# Binding a mixed helix and strand surface on an OmpA/MotB family protein

How could a small protein cover exposed hydrophobic side chains while accommodating the charges around them? That was the problem posed by this site on an OmpA/MotB family protein from Clostridioides difficile, where tryptophan, valine and proline lay among acidic and basic residues beside a strand edge.

The target sequence was: MDKNDKSNLEQDLKDKVNNSNLQNSVTVKDDSRGILLELDDSILFDSGISELKVDSKATLNKVYDMIKMMKNKIVIEGHTDNVPVKSSTHESNWDLSSSRAVSVVRYFVEEKGMDPRLFSATGCGEYQPLVSNETAKGRAENRRVNILITID

The starting design, a 68-residue minibinder, was: DDDGKLNLYFPDKSGERYKMTGDLSKLGHPNTVTFTFSLVDEDEDVDDDDDADARLAEILAIARRALQ

Predicted complex (target, then binder):
Amino acid sequence: MDKNDKSNLEQDLKDKVNNSNLQNSVTVKDDSRGILLELDDSILFDSGISELKVDSKATLNKVYDMIKMMKNKIVIEGHTDNVPVKSSTHESNWDLSSSRAVSVVRYFVEEKGMDPRLFSATGCGEYQPLVSNETAKGRAENRRVNILITID
Amino acid sequence: DDDGKLNLYFPDKSGERYKMTGDLSKLGHPNTVTFTFSLVDEDEDVDDDDDADARLAEILAIARRALQ
Repeated sequence: MDKNDKSNLEQDLKDKVNNSNLQNSVTVKDDSRGILLELDDSILFDSGISELKVDSKATLNKVYDMIKMMKNKIVIEGHTDNVPVKSSTHESNWDLSSSRAVSVVRYFVEEKGMDPRLFSATGCGEYQPLVSNETAKGRAENRRVNILITID
Repeated sequence: DDDGKLNLYFPDKSGERYKMTGDLSKLGHPNTVTFTFSLVDEDEDVDDDDDADARLAEILAIARRALQ
């Protein structure tokens, strides 16, 4: 896929996000590996929890409709801010982010019937911040789940 | 687990199973393990408990120790 085709796909996904009323919860970004759908973690999970919220399923179903015809490899990445996890269920932000990424893959495979071979899951913990963790706004931006549509 | 790979099995929508694999010989940077997903071979022994959450937590604990 050349540079113009990637830009066209990126714009198509931005249009779909807007047309599905996801613009406040999903951001489409260019990434060196492909096209990134960045989701607020609060849409998907309660604090310290790796089980998907019931309300998150509406959002994920809309994302599924956007990607269901694609055959691209899809990487799901979990990210946290730098605040230590306060749950006895998860030992660290790395564990939490890994479990969250797995939960999203499981939803797409088990509930939506997508091919598991398309997916990988990575927990990134707090170690790949987008912005400084020094402010509450920055920490909120760092708490995210990435759905990377990889492009050669 | 015998070749540095940790497997966890989940049911798919059809009632068959698929697996998640963490390969500890390929630890990523920084402080990451990438889990991949594949189909279960017909002759593969899939004899684990139904508590996938507990097994995942165990796999993550093993992987975390390997990252240190």

All structures and binding outcomes here came from computational prediction, not from measurement. Each trial applied swaps to the parent sequence, meaning the best design up to that point, and was compared with it. Residues mentioned with numbers above 90 belong to the target, and the rest to the binder.

## Trial 1: Phe10Tyr, Leu39Arg, Leu60Phe and Leu67Ile

The binder's Phe10 rested against target Arg106, and Leu39 against Pro116 and Arg117. On the binder's helix, Leu60 met Trp94, Asp95 and Ser98, while Leu67 touched Trp94.

Together, the swaps were predicted to be severely damaging, and no reliable complex emerged. Arginine beside Arg117 or a bulkier residue at 60 could have interfered, but neither was tested alone.

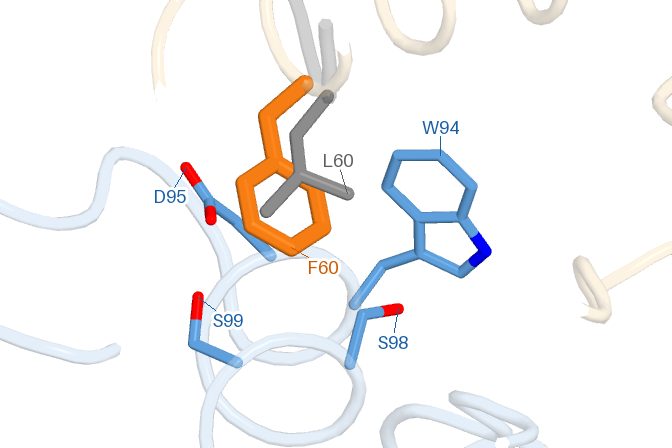
Leu60Phe near Trp94, Asp95, Ser98 and Ser99, with the old side chain gray, the new one orange and target residues blue. Dashes in these pictures mark polar contacts in a single prediction; the text counts only contacts that most of the models share.

## Trial 2: Tyr18Ile, Asn31Thr, Phe37Val and Arg64Ile

Binder Tyr18 covered target Val109, Glu110 and Pro116 and hydrogen-bonded to Glu110. Asn31 touched Tyr127 and made a backbone hydrogen bond to Trp94. Phe37 lay among Val105, Pro116, Phe119, Ser120 and Ala121, while Arg64 met Glu91 and Trp94 and formed a salt bridge with Asp95.

Predicted affinity decreased sharply, leaving the binder's placement uncertain. Losing aromatic surface and a salt bridge together was a plausible cause.

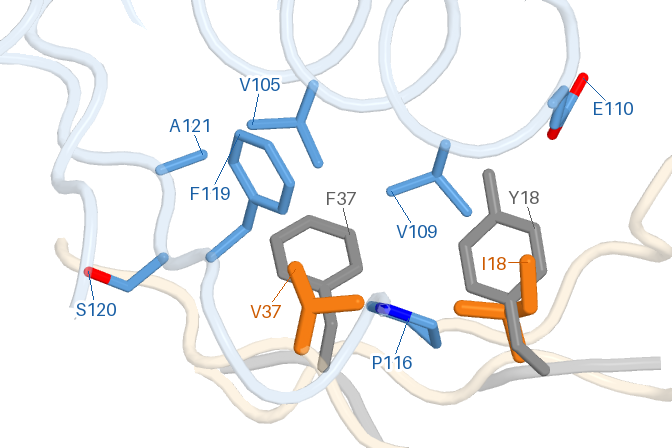
Phe37Val and Tyr18Ile with target Val105, Val109, Glu110, Pro116 and Phe119.

## Trial 3: Tyr18Lys

This swap changed only the strand tyrosine that lay over target Val109, Glu110 and Pro116.

It was predicted to be highly damaging, with no dependable binding geometry. Lysine could in principle pair with Glu110, but its flexible, charged chain probably covered the valine and proline poorly.

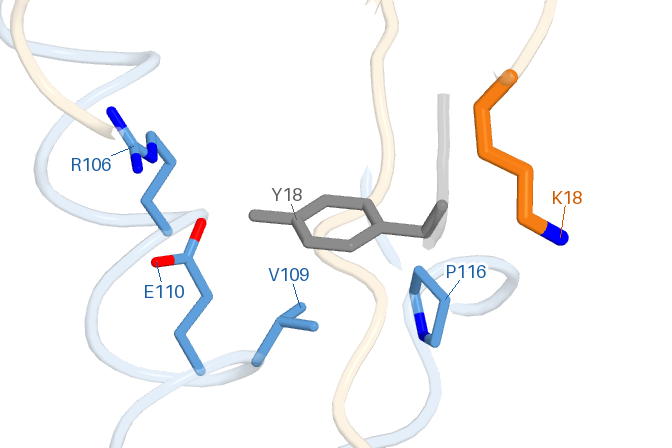
Tyr18Lys laid onto the earlier design's pose, beside target Arg106, Val109, Glu110 and Pro116.

## Trial 4: Phe35Met

Phe35, on a binder strand, joined target Ala121 through a hydrogen bond between backbones.

A large decrease in predicted affinity followed, and the complex could not be modelled with confidence. Methionine offers the same backbone groups, so that contact did not explain the loss. The ring may have helped hold the strand in position.

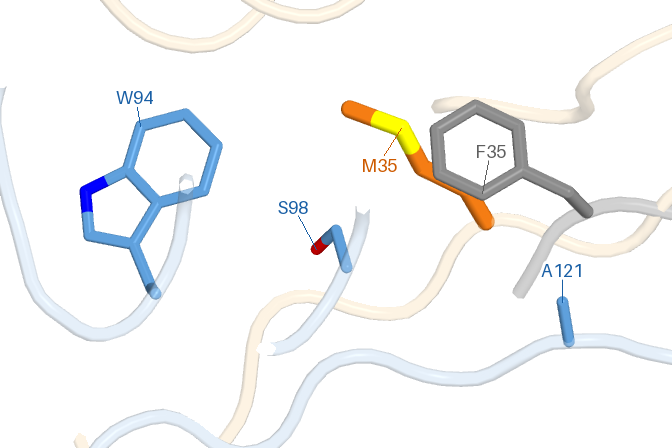
Phe35Met near target Trp94, Ser98 and Ala121.

## Trial 5: Pro30Met, Phe35Asp, Ala63Glu and Arg64Tyr

Binder Pro30 grazed target Tyr127 and Gln128, Phe35 paired with Ala121, and Ala63 touched Trp94. Arg64 supplied the salt bridge to Asp95.

The combination was predicted to be very damaging and gave no trustworthy arrangement. Adding acid and removing a positive charge near Glu91 and Asp95 may have been costly, as may losing the ring at 35.

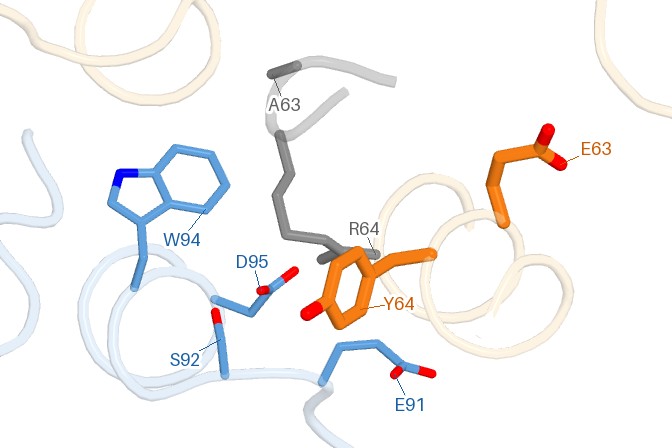
Arg64Tyr and Ala63Glu laid onto the earlier design's pose, near target Glu91, Ser92, Trp94 and Asp95.

## Trial 6: Tyr18Trp

The binder's Tyr18 offered a ring to target Val109 and Pro116 and a hydrogen bond to Glu110.

Predicted affinity increased, and the variant became the parent sequence. Tryptophan gave up the hydrogen bond but still touched those residues and also reached Arg106. Its broader face probably covered the patch more fully.

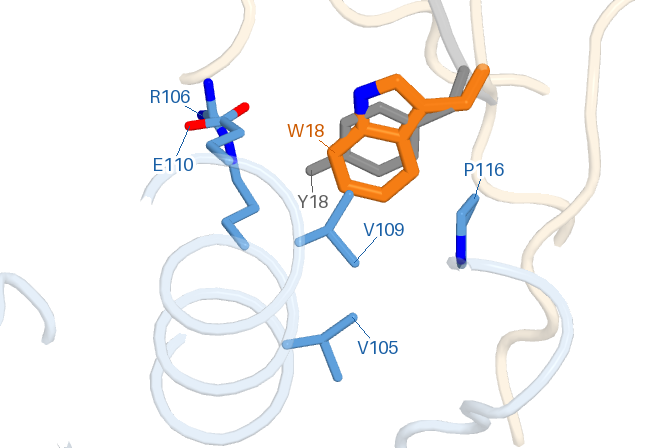
Tyr18Trp with target Val105, Arg106, Val109, Glu110 and Pro116.

## Trial 7: Thr32Ala

In the new parent sequence, the loop residue Thr32 sat against target Thr122 and Cys124.

Trimming it to alanine was predicted to be strongly damaging, and the binder found no convincing position. Threonine's branched, hydroxyl-bearing side chain may have supported the loop's shape as well as touching the target.

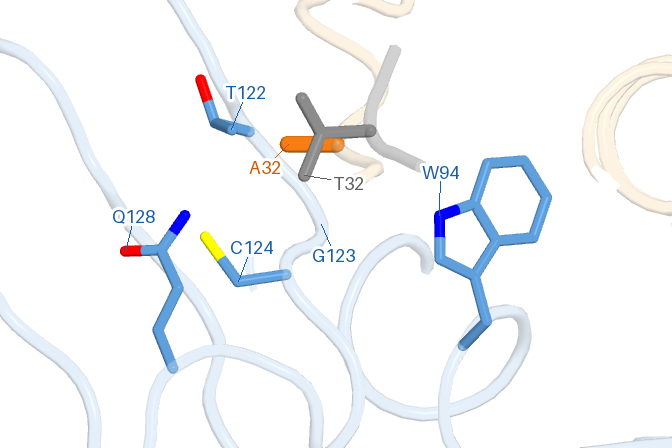
Thr32Ala near target Trp94, Thr122, Gly123, Cys124 and Gln128.

## Trial 8: Phe10Leu

Phe10, in another binder loop, leaned on target Arg106.

With leucine there, predicted affinity decreased steeply and the docking became unreliable. An aromatic face can interact favorably with arginine's flat, charged end, which leucine probably could not reproduce.

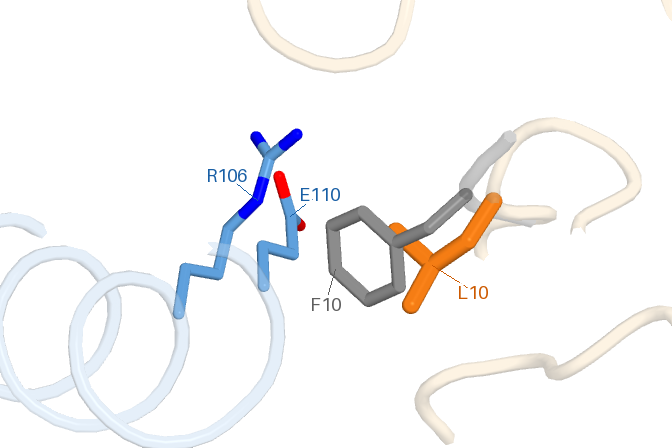
Phe10Leu beside target Arg106 and Glu110.

## Trial 9: Leu67Met

Near the end of the binder's helix, Leu67 touched target Trp94.

This swap was predicted to be advantageous and was carried forward. Met67 kept that contact, and its flexible, sulfur-containing chain may have fitted the indole ring better. Elsewhere, Phe35 settled against Ala121 and Thr32 left Thr122, suggesting that this particular threonine contact was dispensable.

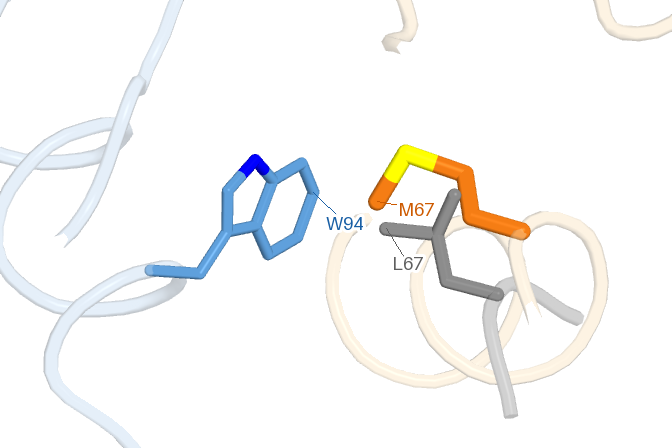
Leu67Met against target Trp94.

## Trial 10: Glu16Arg, Trp18Tyr, Asp47Glu and Ala52Pro

Binder Glu16 and Asp47 had no stable target partners. Trp18 covered Arg106, Val109, Glu110 and Pro116, and Ala52 only brushed Arg106.

The set brought an increase in predicted affinity, and all four swaps entered the parent sequence. Arg16 hydrogen-bonded to the backbone of target Val109, Gly113 and Met114. Tyr18 left Arg106 but regained its bond to Glu110, which also formed a salt bridge with binder Lys13. Glu47 stayed unengaged and Pro52 remained peripheral. The added polar contacts may have helped, but no single swap could be credited.

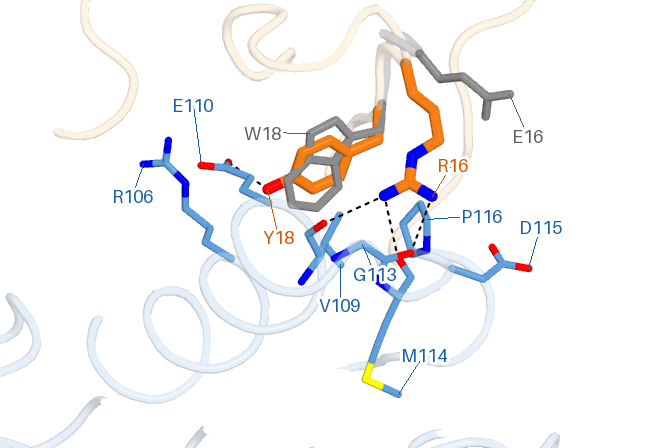
Trp18Tyr and Glu16Arg with target Val109, Glu110, Gly113, Met114 and Pro116.

## Trial 11: Tyr18Phe

This swap removed the hydroxyl through which the binder's restored tyrosine bonded to target Glu110.

It was predicted to be tolerated, with little change, so Tyr18 stayed. Phenylalanine still covered Val109, Glu110 and Pro116. Alongside the lysine and tryptophan results, this suggested that the ring mattered more than the hydrogen bond.

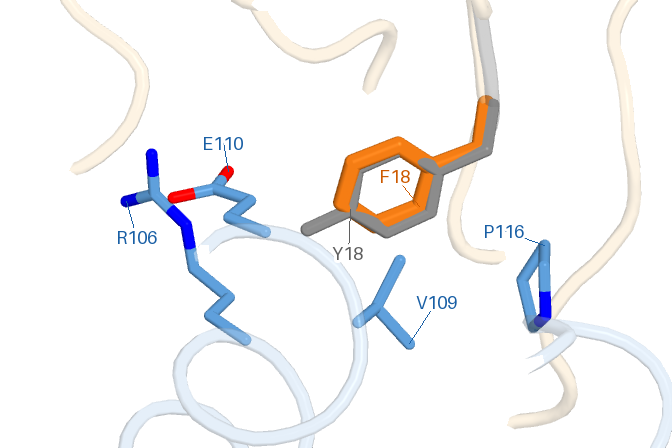
Tyr18Phe beside target Arg106, Val109, Glu110 and Pro116.

## Trial 12: Phe37Asp

The binder's Phe37 occupied the largely nonpolar patch formed by target Val105, Pro116, Phe119, Ser120 and Ala121.

Aspartate was predicted to be profoundly damaging, and no credible complex remained. A short, charged side chain would probably leave this patch unfilled while paying heavily to shed water.

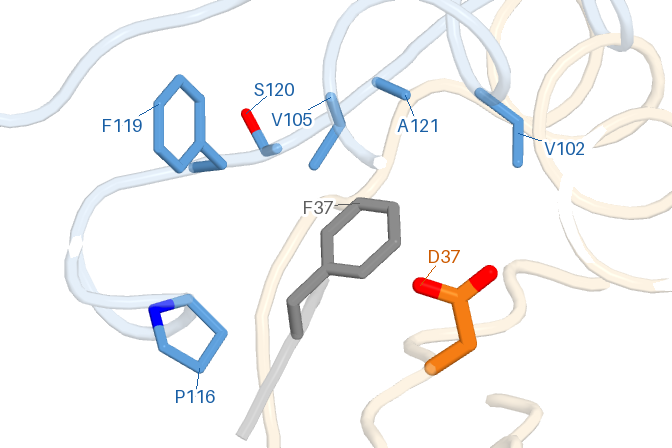
Phe37Asp laid onto the earlier design's pose, among target Val102, Val105, Pro116, Phe119, Ser120 and Ala121.

## Trial 13: Ser25Thr

Ser25 lay in a binder loop without a lasting target contact.

Predicted affinity held about level, and the swap was not kept. Threonine also found no partner, so its extra methyl group presumably had little bearing on the interface.

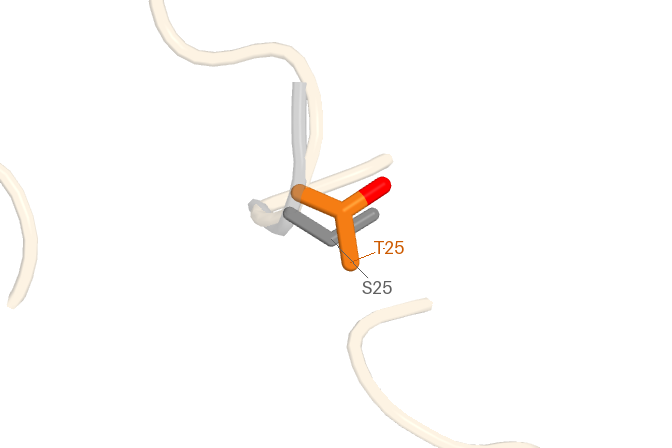
Ser25Thr, with no target residue close enough to be drawn.

## Trial 14: Asp50Ala

Asp50, an acidic loop residue of the binder, made no persistent contact with the target.

Alanine was predicted to be tolerated, without a gain, leaving the parent sequence unchanged. It too stayed off the target, although binder Asn31 gained a backbone hydrogen bond to Trp94. The charge at 50 appeared unnecessary.

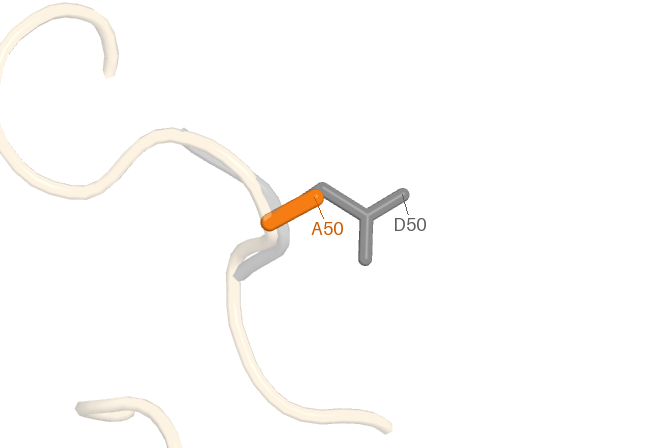
Asp50Ala, too far from the target for any of its residues to be drawn.

## Trial 15: Arg16Asp

Here the charge was reversed at the binder arginine that bonded to the backbone of target Val109, Gly113 and Met114.

Predicted affinity was essentially unchanged, and Arg16 was retained. Aspartate made no regular target contact. Binder Lys13 lost both its salt bridge to Glu110 and its proximity to the like-charged Arg106, while Phe10 reached Val102 and Asp12 approached the like-charged Glu110. These shifts may have balanced out, but they cast doubt on Arg16 as the source of the earlier gain.

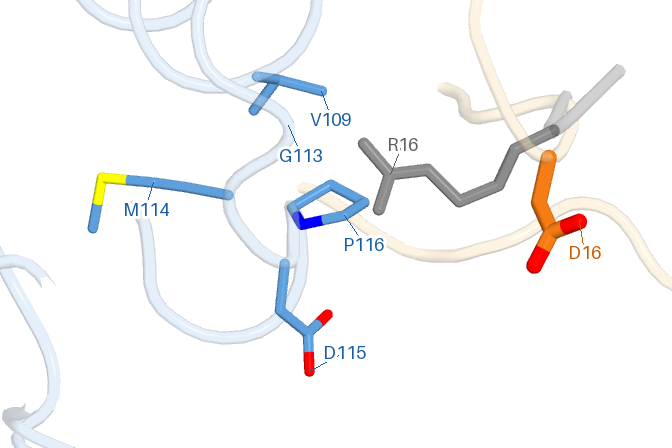
Arg16Asp near target Val109, Gly113, Met114, Asp115 and Pro116.

## Trial 16: Arg64Ser

The binder's Arg64 stretched along target Glu91, Trp94 and Asp95, forming a salt bridge with the aspartate.

Predicted affinity decreased greatly. Serine still touched Trp94 and hydrogen-bonded to Ser92, but the bridge was gone. Binder Asp53 gained a salt bridge to Arg106, while Lys13 lost its own to Glu110. Arginine's reach and charge probably suited this acidic corner, consistent with the earlier sets containing isoleucine or tyrosine here.

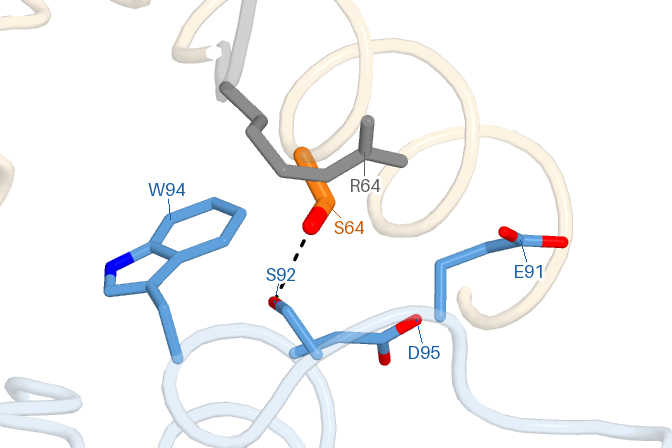
Arg64Ser with target Glu91, Ser92, Trp94 and Asp95.

## Trial 17: Phe10Met, Leu39Phe, Leu60His and Ala63Arg

Binder Phe10 contacted target Arg106, and Leu39 contacted Pro116. Leu60 met Trp94, Asp95 and Ser98, with Ala63 just skimming Trp94.

These swaps were predicted to be heavily damaging. Met10 still touched Arg106, Phe39 spread across Asp115, Pro116 and Arg117, and Arg63 met Trp94. His60 hydrogen-bonded to Ser98 but lost Trp94, and Lys13 and Arg16 also lost polar contacts. The new interactions perhaps could not replace the ring at 10 or the leucine at 60, though neither effect was isolated here.

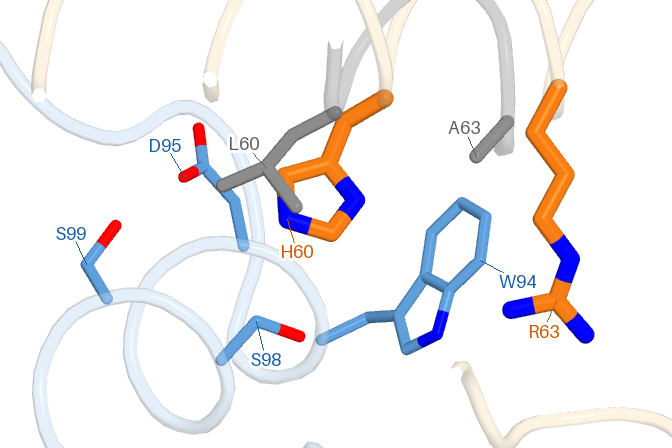
Leu60His and Ala63Arg near target Trp94, Asp95, Ser98 and Ser99.

## The resulting design and the target's preferences

The best design overall came from trial 10: DDDGKLNLYFPDKSGRRYKMTGDLSKLGHPNTVTFTFSLVDEDEDVEDDDDPDARLAEILAIARRAMQ

It differed from the start by Glu16Arg, Asp47Glu, Ala52Pro and Leu67Met. Its predicted affinity was far higher, and its interface was modelled with confidence.

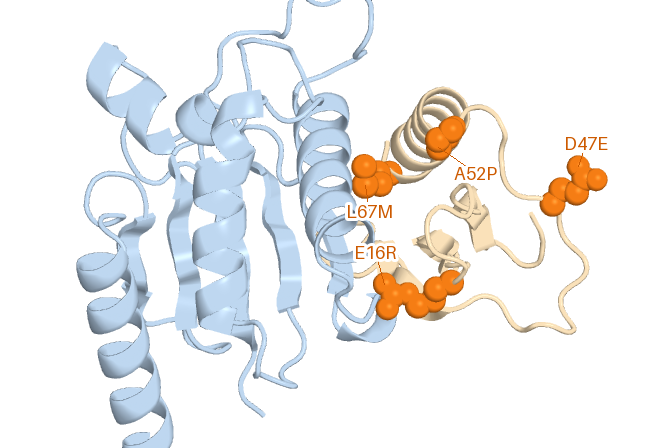
The whole final complex, with the target pale blue, the binder pale orange and side chains differing from the start as orange spheres.

For this target, the predictions favored aromatic rings at binder position 10 against Arg106, at 18 over Val109 and Pro116, and at 37 beside Val105 and Phe119. Tyrosine, phenylalanine and tryptophan all served at 18. They also favored Phe35 on the strand paired with Ala121, and threonine over alanine at 32.

Along the binder's helix, the predictions favored Arg64 opposite Asp95 and Met67 against Trp94. The leucines at 39 and 60 were changed only in combinations, so the case for keeping them was weaker. Positions 16, 25 and 50 accepted the single swaps tried.

The predictions argued against placing charges on the hydrophobic patches, replacing the contacting rings with aliphatic chains, or shortening Arg64. Extra hydrogen bonds did not by themselves ensure higher predicted affinity.